The starting design is a 118-residue nanobody modelled against a thioesterase from a Chloroflexota bacterium.

Target sequence: MAKPLDPGMSVEETIETRPGMGVKHVGPVEMLSTPSMIGMMEGVCLKVLQQSLEGSITSVGYHVDVKHLAPHPVGKPVRVKSTFVNSDGRRYTFQVQAYSGEVKIGEGTHTRVAVDPSKFRQRPPGS

Starting nanobody: QVQLQESGGGLVQPGGSLRLSCIASGRTSGIIVYGWFRQVPGKERTFVSGILVENGKTYYVNSVKGRFTISRDRAKNTVYLQMNSLKPEDTAVYYCAAMDIIEERDYWGQGTQVTVSS

Predicted structure:
């Protein structure tokens, strides 16, 4: 039986970065791209949320509001922190941060929606 | 609005194969799951298979596992259902469906008939 997430619960994960996760716009060193940083943040949120979901229920990304604050060289690890904020039982909101060593390189919020891929429904648009 | 158009149904002998296609058009940016359902006259539509847009994870009802494969071509906005080792009990109208997170609504195609008979 899955258990509910408690608001304020946080998880931190150290994630290695590898060639292909960055861009080389400004020099020879590949720097972590914004999409890759966001993907790592979403991945940590997915892992945290999946612990509380049962059966075939999973989650999909719904909203991302993230700032990319500083560069990070690809090849060095990134620390990603996810803190559960709240849920209405279907939408789950997280605060996220990413760090290069002690430097915050990104922060914001991410919302995921729980979904059962085997159960479809019909509703009028906009109601 | 999302429109779904199925094709590929037909008559096939037991043990045969068919590949269903579903072309999605319109405002598909809010779609999070594509799926296949089937309906036998007089009964409700039942789940056959689904695929998540986000990560491509697939889901199947137990009776079709190992025989049916759902897949998606992102470039063509097309969802496929490869049906192998078909049995008479697979006879049904097959519907493509799409789950829209933004509109909180599911969309359905018109259906394509699959008949498995000798």
């Amino acid at each position: 039986m899955a258990k509910p997430l408690d608001p304020g619960m946080s998880v931190e994960e150290t994630i290695e970065t590898r060639p292909g996760m960055g861009v080389k716009h400004v020099g020879p060193v590949e720097m972590l791209s914004t999409p890759s940083m966001i993907g790592m943040m979403e991945g940590v949120c997915l892992k945290v949320l999946q612990q509380s979901l049962e059966g075939s229920i999973t989650s999909v990304g719904y909203h991302v509001d993230v700032k990319h604050l500083a560069p990070h060289p690809v090849g060095k690890p990134v620390r990603v922190k996810s803190t559960f904020v709240n849920s209405d039982g279907r939408r789950y909101t997280f605060q996220v941060q990413a760090y290069s060593g002690e430097v915050k390189i990104g922060e914001g919020t991410h919302t995921r929606v729980a979904v059962d891929p085997s159960k479809f429904r019909q509703r009028p648009p906009g109601s | 609005q999302v429109q779904l158009q199925e094709s590929g149904g037909g008559l096939v002998q037991p043990g045969g194969s068919l590949r269903l296609s579903c072309i999605a058009s319109g405002r598909t940016s809010g779609i999070i799951v594509y799926g296949w359902f089937r309906q036998v006259p007089g009964k409700e539509r039942t789940f056959v298979s689904g695929i998540l847009v986000e990560n491509g994870k697939t889901y199947y009802v137990n009776s079709v596992k190992g025989r049916f494969t759902i897949s998606r071509d992102r470039a063509k906005n097309t969802v496929y259902l490869q049906m192998n080792s078909l049995k008479p009990e697979d006879t049904a109208v097959y519907y493509c469906a799409a789950m829209d997170i933004i509109e909180e609504r599911d969309y359905w195609g018109q259906g394509t008939q699959v008949t498995v008979s000798s």

Residues are numbered sequentially along each chain, not by an antibody scheme. The nanobody surrounds target Phe120 with Val33 from CDR1, Ala97, Met99 and Asp106 from CDR3, and framework residues Phe37 and Trp108. CDR2 lies against target Thr58, Val60 and Pro117, while binder Glu54 and Glu104 form salt bridges with target Arg112 and Arg91, respectively. All structures and binding changes here are computed predictions, not measurements.

## Step 1: Leu52→Ile and Gly56→Asp

Leu52→Ile and Gly56→Asp, both in CDR2, give a predicted gain, and this variant becomes the current lead. Ile52 touches target Thr58 and Pro117 as leucine did, and position 56 has no stable contact before or after. Elsewhere, binder Tyr59 reaches target Ser56, and binder Glu104 and Trp108 gain hydrogen bonds to target Arg121. The nanobody may be seated better, though neither change can be credited alone.

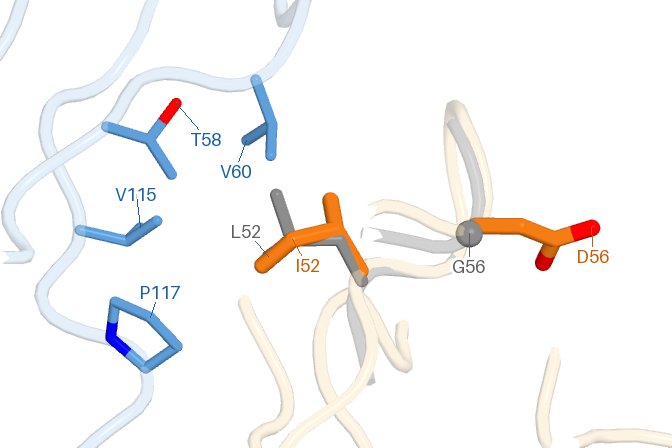
Leu52→Ile and Gly56→Asp are shown with target Thr58 and Pro117, with old side chains gray, new ones orange and target residues blue. The close-ups each come from a single predicted structure, whose polar contacts are dashed; some don't hold up in repeat predictions, and the text doesn't count them.

## Step 2: Asp106→Met

In CDR3, Asp106→Met produces a predicted loss and is discarded. Methionine still rests against target Phe120 and Arg121, but cannot reproduce aspartate's hydrogen bond to the Arg121 backbone. Binder Glu104 also loses its backbone bond to that arginine. Packing alone seems insufficient here.

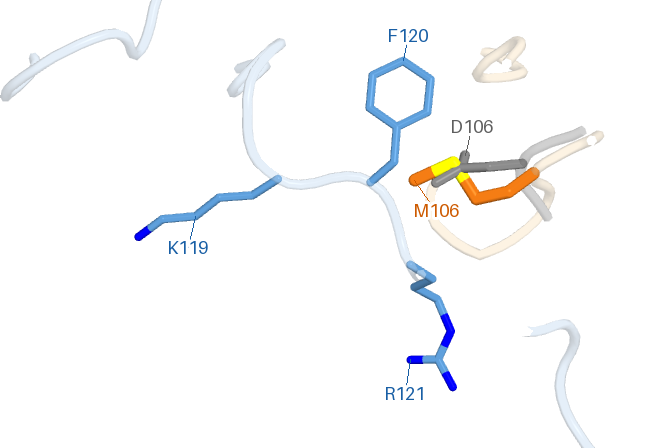
Asp106→Met is shown beside target Lys119, Phe120 and Arg121.

## Step 3: Tyr59→Trp

The CDR2 change Tyr59→Trp brings a predicted loss, so tyrosine stays. The larger ring keeps target Ser56 and Pro117 and adds Thr58, while binder Met99 loses contact with target Val115. The bulk may shift the fit, but the contacts offer no clear explanation.

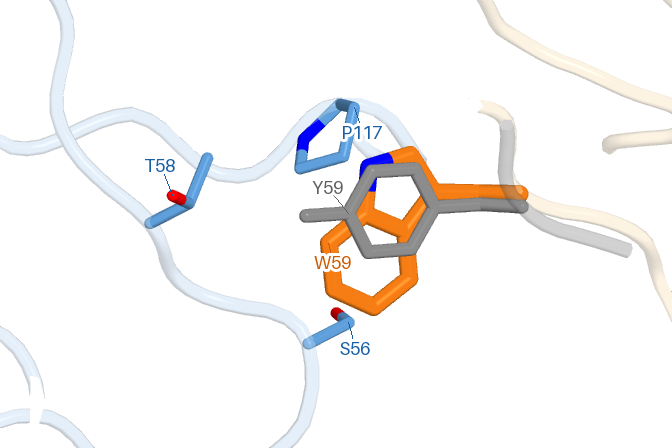
Tyr59→Trp appears with target Ser56, Thr58 and Pro117.

## Step 4: Asn55→Arg, Lys57→Arg and Arg105→Phe

Together, Asn55→Arg and Lys57→Arg in CDR2 and Arg105→Phe in CDR3 yield a predicted gain, and all are kept. Where Asn55 only grazed target Leu46, Arg55 hydrogen-bonds to the backbone of target Gly39. Lys57 had no stable partner, but Arg57 lies against target Leu46 and bonds to Thr58 and the Ser59 backbone, despite the nearby positive charge of target Arg112. Phe105 replaces an unengaged arginine and merely brushes target Arg121. The new hydrogen bonds plausibly outweigh the packing lost by binder Tyr59 and Asp106.

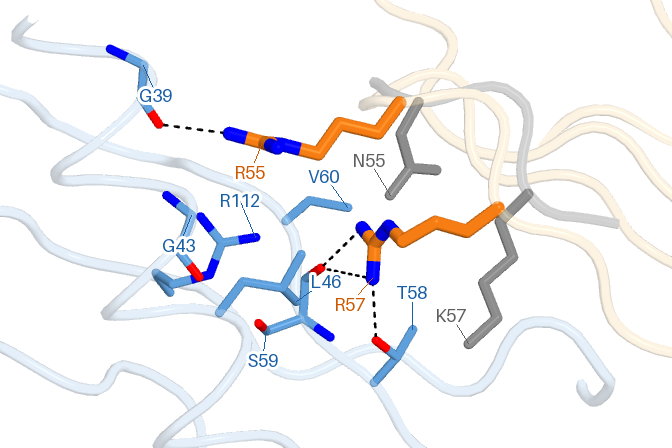
Lys57→Arg and Asn55→Arg are shown with target Gly39, Leu46, Thr58, Ser59 and Arg112.

## Step 5: Met99→Lys

Met99→Lys in CDR3 enters the current lead with a predicted gain. Lysine keeps methionine's contact with target Phe120, adds Val115 and hydrogen-bonds to the target's Lys119 backbone. Its hydrocarbon stem and polar tip apparently suit a greasy site with an exposed backbone edge. Binder Phe105 also settles against target Gln122 and Arg123, although binder Asp106 loses a salt bridge to target Arg121.

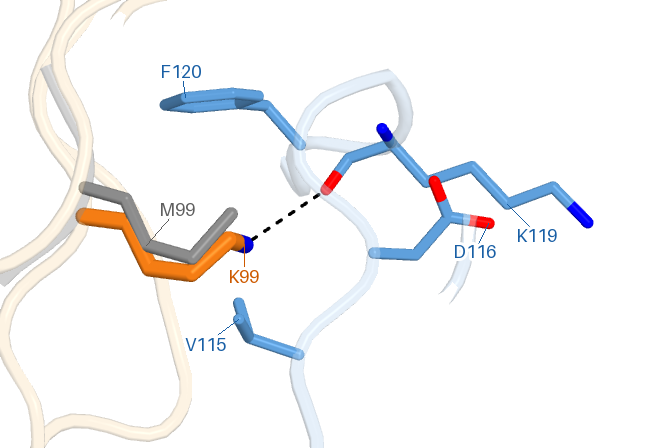
Met99→Lys is drawn among target Val115, Lys119 and Phe120.

## Step 6: Arg57→Lys and Phe105→Asp

Combining Arg57→Lys with Phe105→Asp results in a predicted loss, and neither is kept. Lys57 preserves the charge but none of arginine's contacts. Phe105 lay along target Arg121 through Pro124, whereas the small, charged Asp105 reaches only Gln122. Either deficit could be responsible.

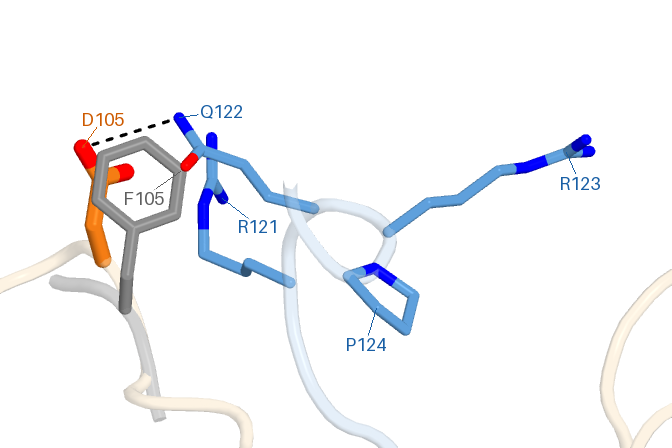
Phe105→Asp is shown against target Arg121 through Pro124.

## Step 7: Val33→Leu, Arg57→Lys and Tyr59→Phe

Val33→Leu, Arg57→Lys and Tyr59→Phe cause a large predicted loss, leaving the current lead in place. Leu33 retains valine's partners, target Pro117 and Phe120, and Phe59 keeps Pro117 while adding target Thr58. Lys57 again disengages, and binder Arg55 loses its bond to target Gly39. Weakened CDR2 anchoring is a likely contributor, though the changes cannot be separated.

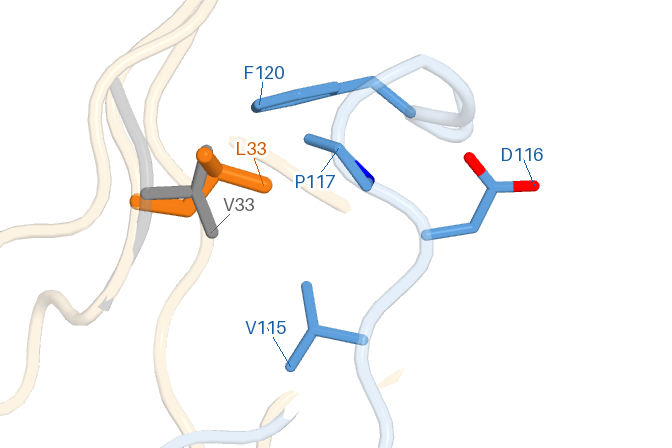
Val33→Leu appears beside target Val115, Pro117 and Phe120.

## Step 8: Val33→Ile and Arg55→Leu

With Val33→Ile and Arg55→Leu, the outcome is a predicted loss, and both are dropped. Ile33 adds target Val115 to valine's contacts, but binder Lys99 loses that same partner. Leu55 has no side-chain donor for the target's Gly39 backbone and finds no substitute contact, which may account for the setback.

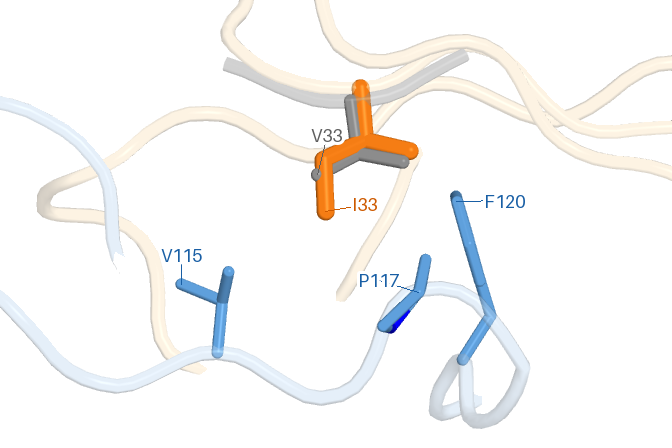
Val33→Ile is drawn with target Val115, Pro117 and Phe120.

## Step 9: Arg57→Thr

On its own, Arg57→Thr gives a predicted loss, so arginine remains. Threonine gives up the contacts with target Leu46, Thr58 and Ser59. This step isolates position 57 and suggests that arginine's reach and hydrogen bonding are worth more than any repulsion from target Arg112.

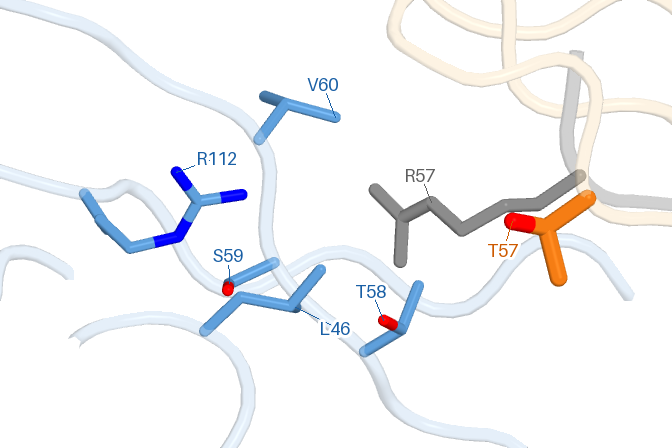
Arg57→Thr is shown with target Leu46, Thr58, Ser59 and Arg112.

## Step 10: Asp100→Tyr and Ile102→Glu

The CDR3 changes Asp100→Tyr and Ile102→Glu produce a predicted gain and join the current lead. Neither original residue held on to the target, and Tyr100 does not either. Glu102, however, hydrogen-bonds to target Tyr62 and forms a salt bridge with target Arg91. This polar pairing is the likelier explanation, but an indirect effect of Tyr100 remains possible.

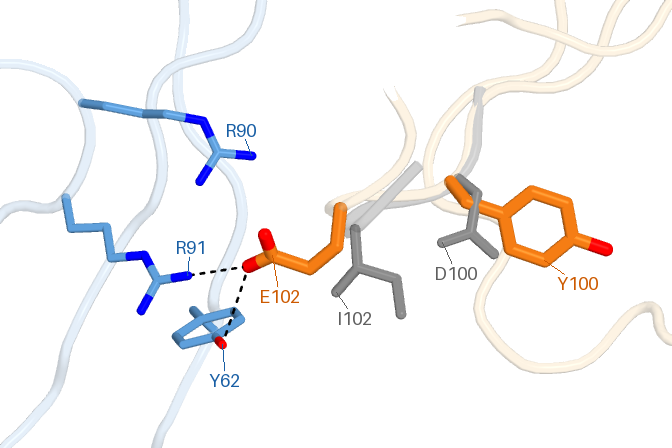
Ile102→Glu and Asp100→Tyr appear with target Tyr62, Arg90 and Arg91.

## Step 11: Arg55→Ser and Tyr107→His

Arg55→Ser, paired with Tyr107→His in CDR3, leads to a large predicted loss and is set aside. The short serine loses the bond to target Gly39, and His107 loses tyrosine's faint contact with target Arg123. Binder Arg57, though unchanged, also releases target Leu46, Thr58 and Ser59, suggesting that the disturbance spreads along CDR2.

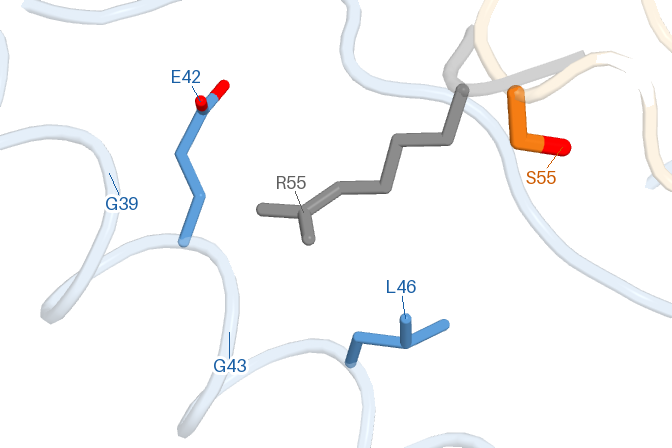
Arg55→Ser is shown beside target Gly39, Glu42, Gly43 and Leu46.

## Step 12: Glu54→Phe and Glu104→Pro

Glu54→Phe in CDR2 and Glu104→Pro in CDR3 bring a large predicted loss, so both glutamates stay. Phe54 forfeits the salt bridge to target Arg112, the bond to the Gly61 backbone and the packing on Val60. Glu104, by now paired with target Arg121, gives way to a proline that offers only a backbone hydrogen bond. Removing acidic partners from this arginine-rich surface is probably costly, and neighbouring CDR2 contacts disappear too.

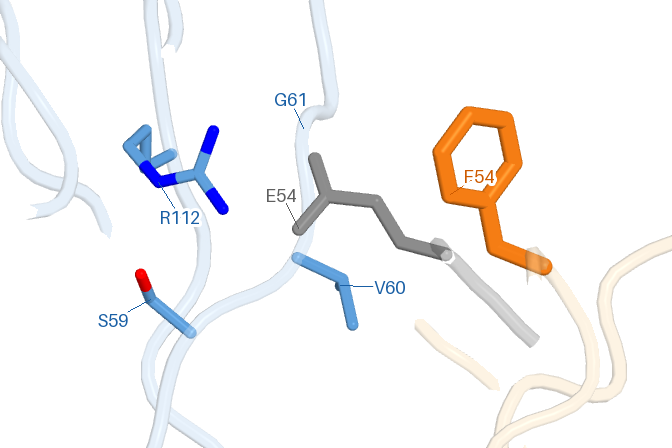
Glu54→Phe is drawn with target Val60, Gly61 and Arg112.

## Step 13: Val33→Thr, Arg57→Lys and Ile101→Asp

For Val33→Thr, Arg57→Lys and Ile101→Asp, the predicted loss is large, and the current lead stands. The variant cannot be placed reliably on the target, so its contacts are unknown. Val33 lay against target Pro117 and Phe120, and Ile101 of CDR3 against target Tyr62 and Val113. Making both polar, while also removing Arg57, may undermine several parts of the interface at once.

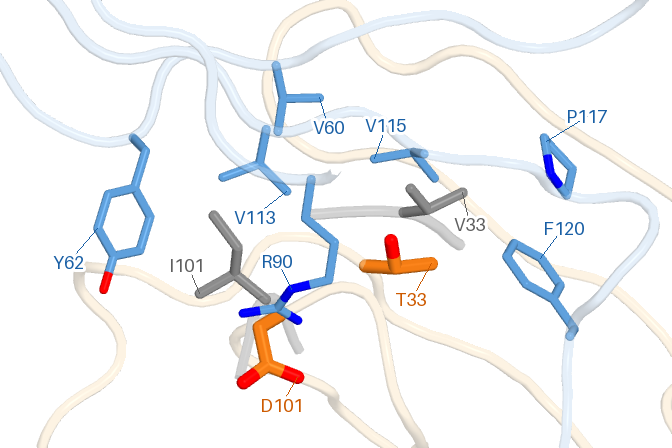
Ile101→Asp and Val33→Thr are shown with target Tyr62, Val113, Pro117 and Phe120.

## Step 14: Tyr59→Met and Lys99→Leu

Tyr59→Met and Lys99→Leu are rejected after a large predicted loss. Met59 keeps target Pro117 but trades Thr58 for Ser56. Leu99 still touches target Phe120, yet loses Val115 and the bond to the Lys119 backbone, while binder Glu104 loses its salt bridge. Although not isolated here, leucine's behaviour fits the idea that position 99 benefits from a polar tip.

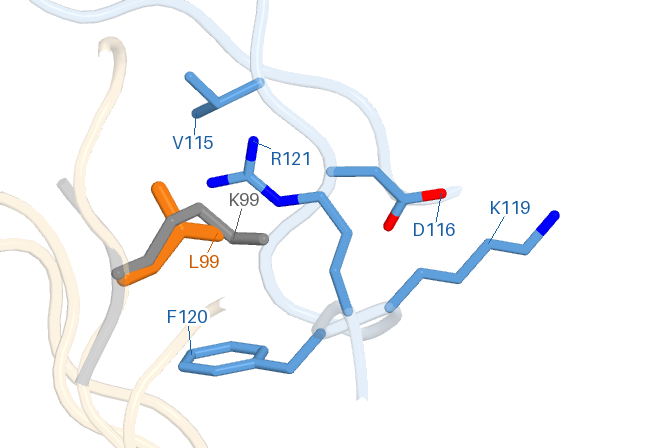
Lys99→Leu appears among target Val115, Lys119 and Phe120.

## Step 15: Tyr34→Leu and Phe105→Glu

Tyr34→Leu in CDR1 and Phe105→Glu give a predicted loss and are not carried forward. Leu34 loses a marginal contact with target Phe120. Glu105 only skims target Arg121, abandoning the ring's broad packing, and binder Glu102 loses its salt bridge. As with aspartate, a complementary charge at position 105 seems a poor substitute for aromatic surface, though neither acid is tested alone.

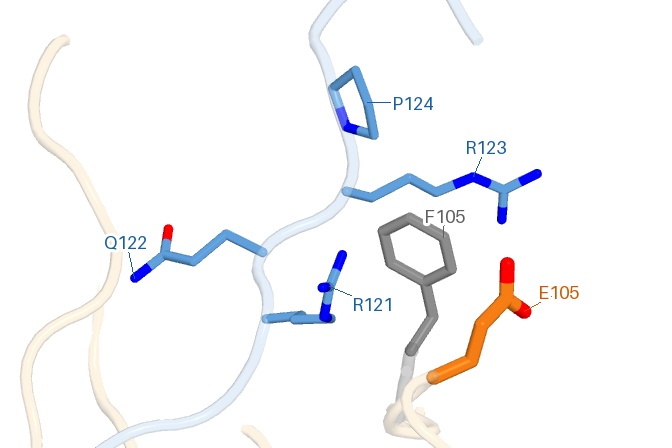
Phe105→Glu is shown against target Arg121 through Pro124.

## The resulting design

The best design is the one from step 10, a large predicted gain over the start with a confidently modelled interface. It carries Leu52→Ile, Asn55→Arg, Gly56→Asp, Lys57→Arg, Met99→Lys, Asp100→Tyr, Ile102→Glu and Arg105→Phe.

Final nanobody: QVQLQESGGGLVQPGGSLRLSCIASGRTSGIIVYGWFRQVPGKERTFVSGIIVERDRTYYVNSVKGRFTISRDRAKNTVYLQMNSLKPEDTAVYYCAAKYIEEEFDYWGQGTQVTVSS

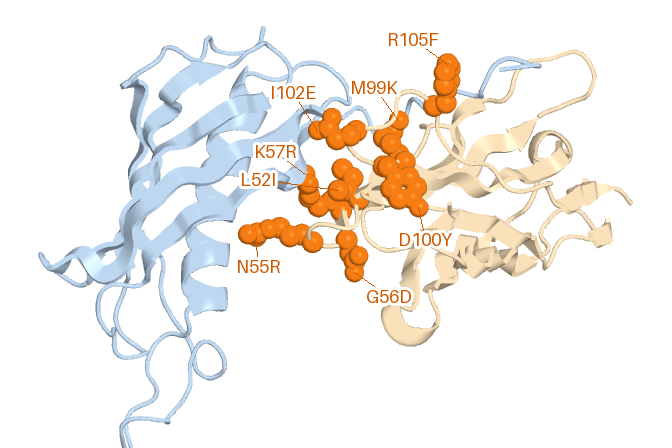
The final complex is shown with the target pale blue, the binder pale orange and side chains that differ from the start as orange spheres.

The predictions favor a binder that covers target Pro117 and Phe120 with nonpolar and aromatic side chains, here Val33, Phe37, Ile52, Tyr59 and Trp108. Binder Ile101 extends this packing to target Tyr62 and Val113, and binder Phe105 to the target's Arg121–Pro124 loop.

Around that core, they favor side chains that hydrogen-bond to the target backbone: arginine at binder positions 55 and 57, lysine at 99 and aspartate at 106. Single changes support the last three most directly. Glutamates at binder positions 54, 102 and 104 pair with target Arg112, Arg91 and Arg121, respectively.

The predictions disfavor replacing these polar anchors with hydrophobic or shorter residues, and enlarging binder Tyr59 to tryptophan. Combined changes also argue against acids at binder positions 101 and 105, and against lysine at 57, where charge alone does not reproduce arginine's contacts.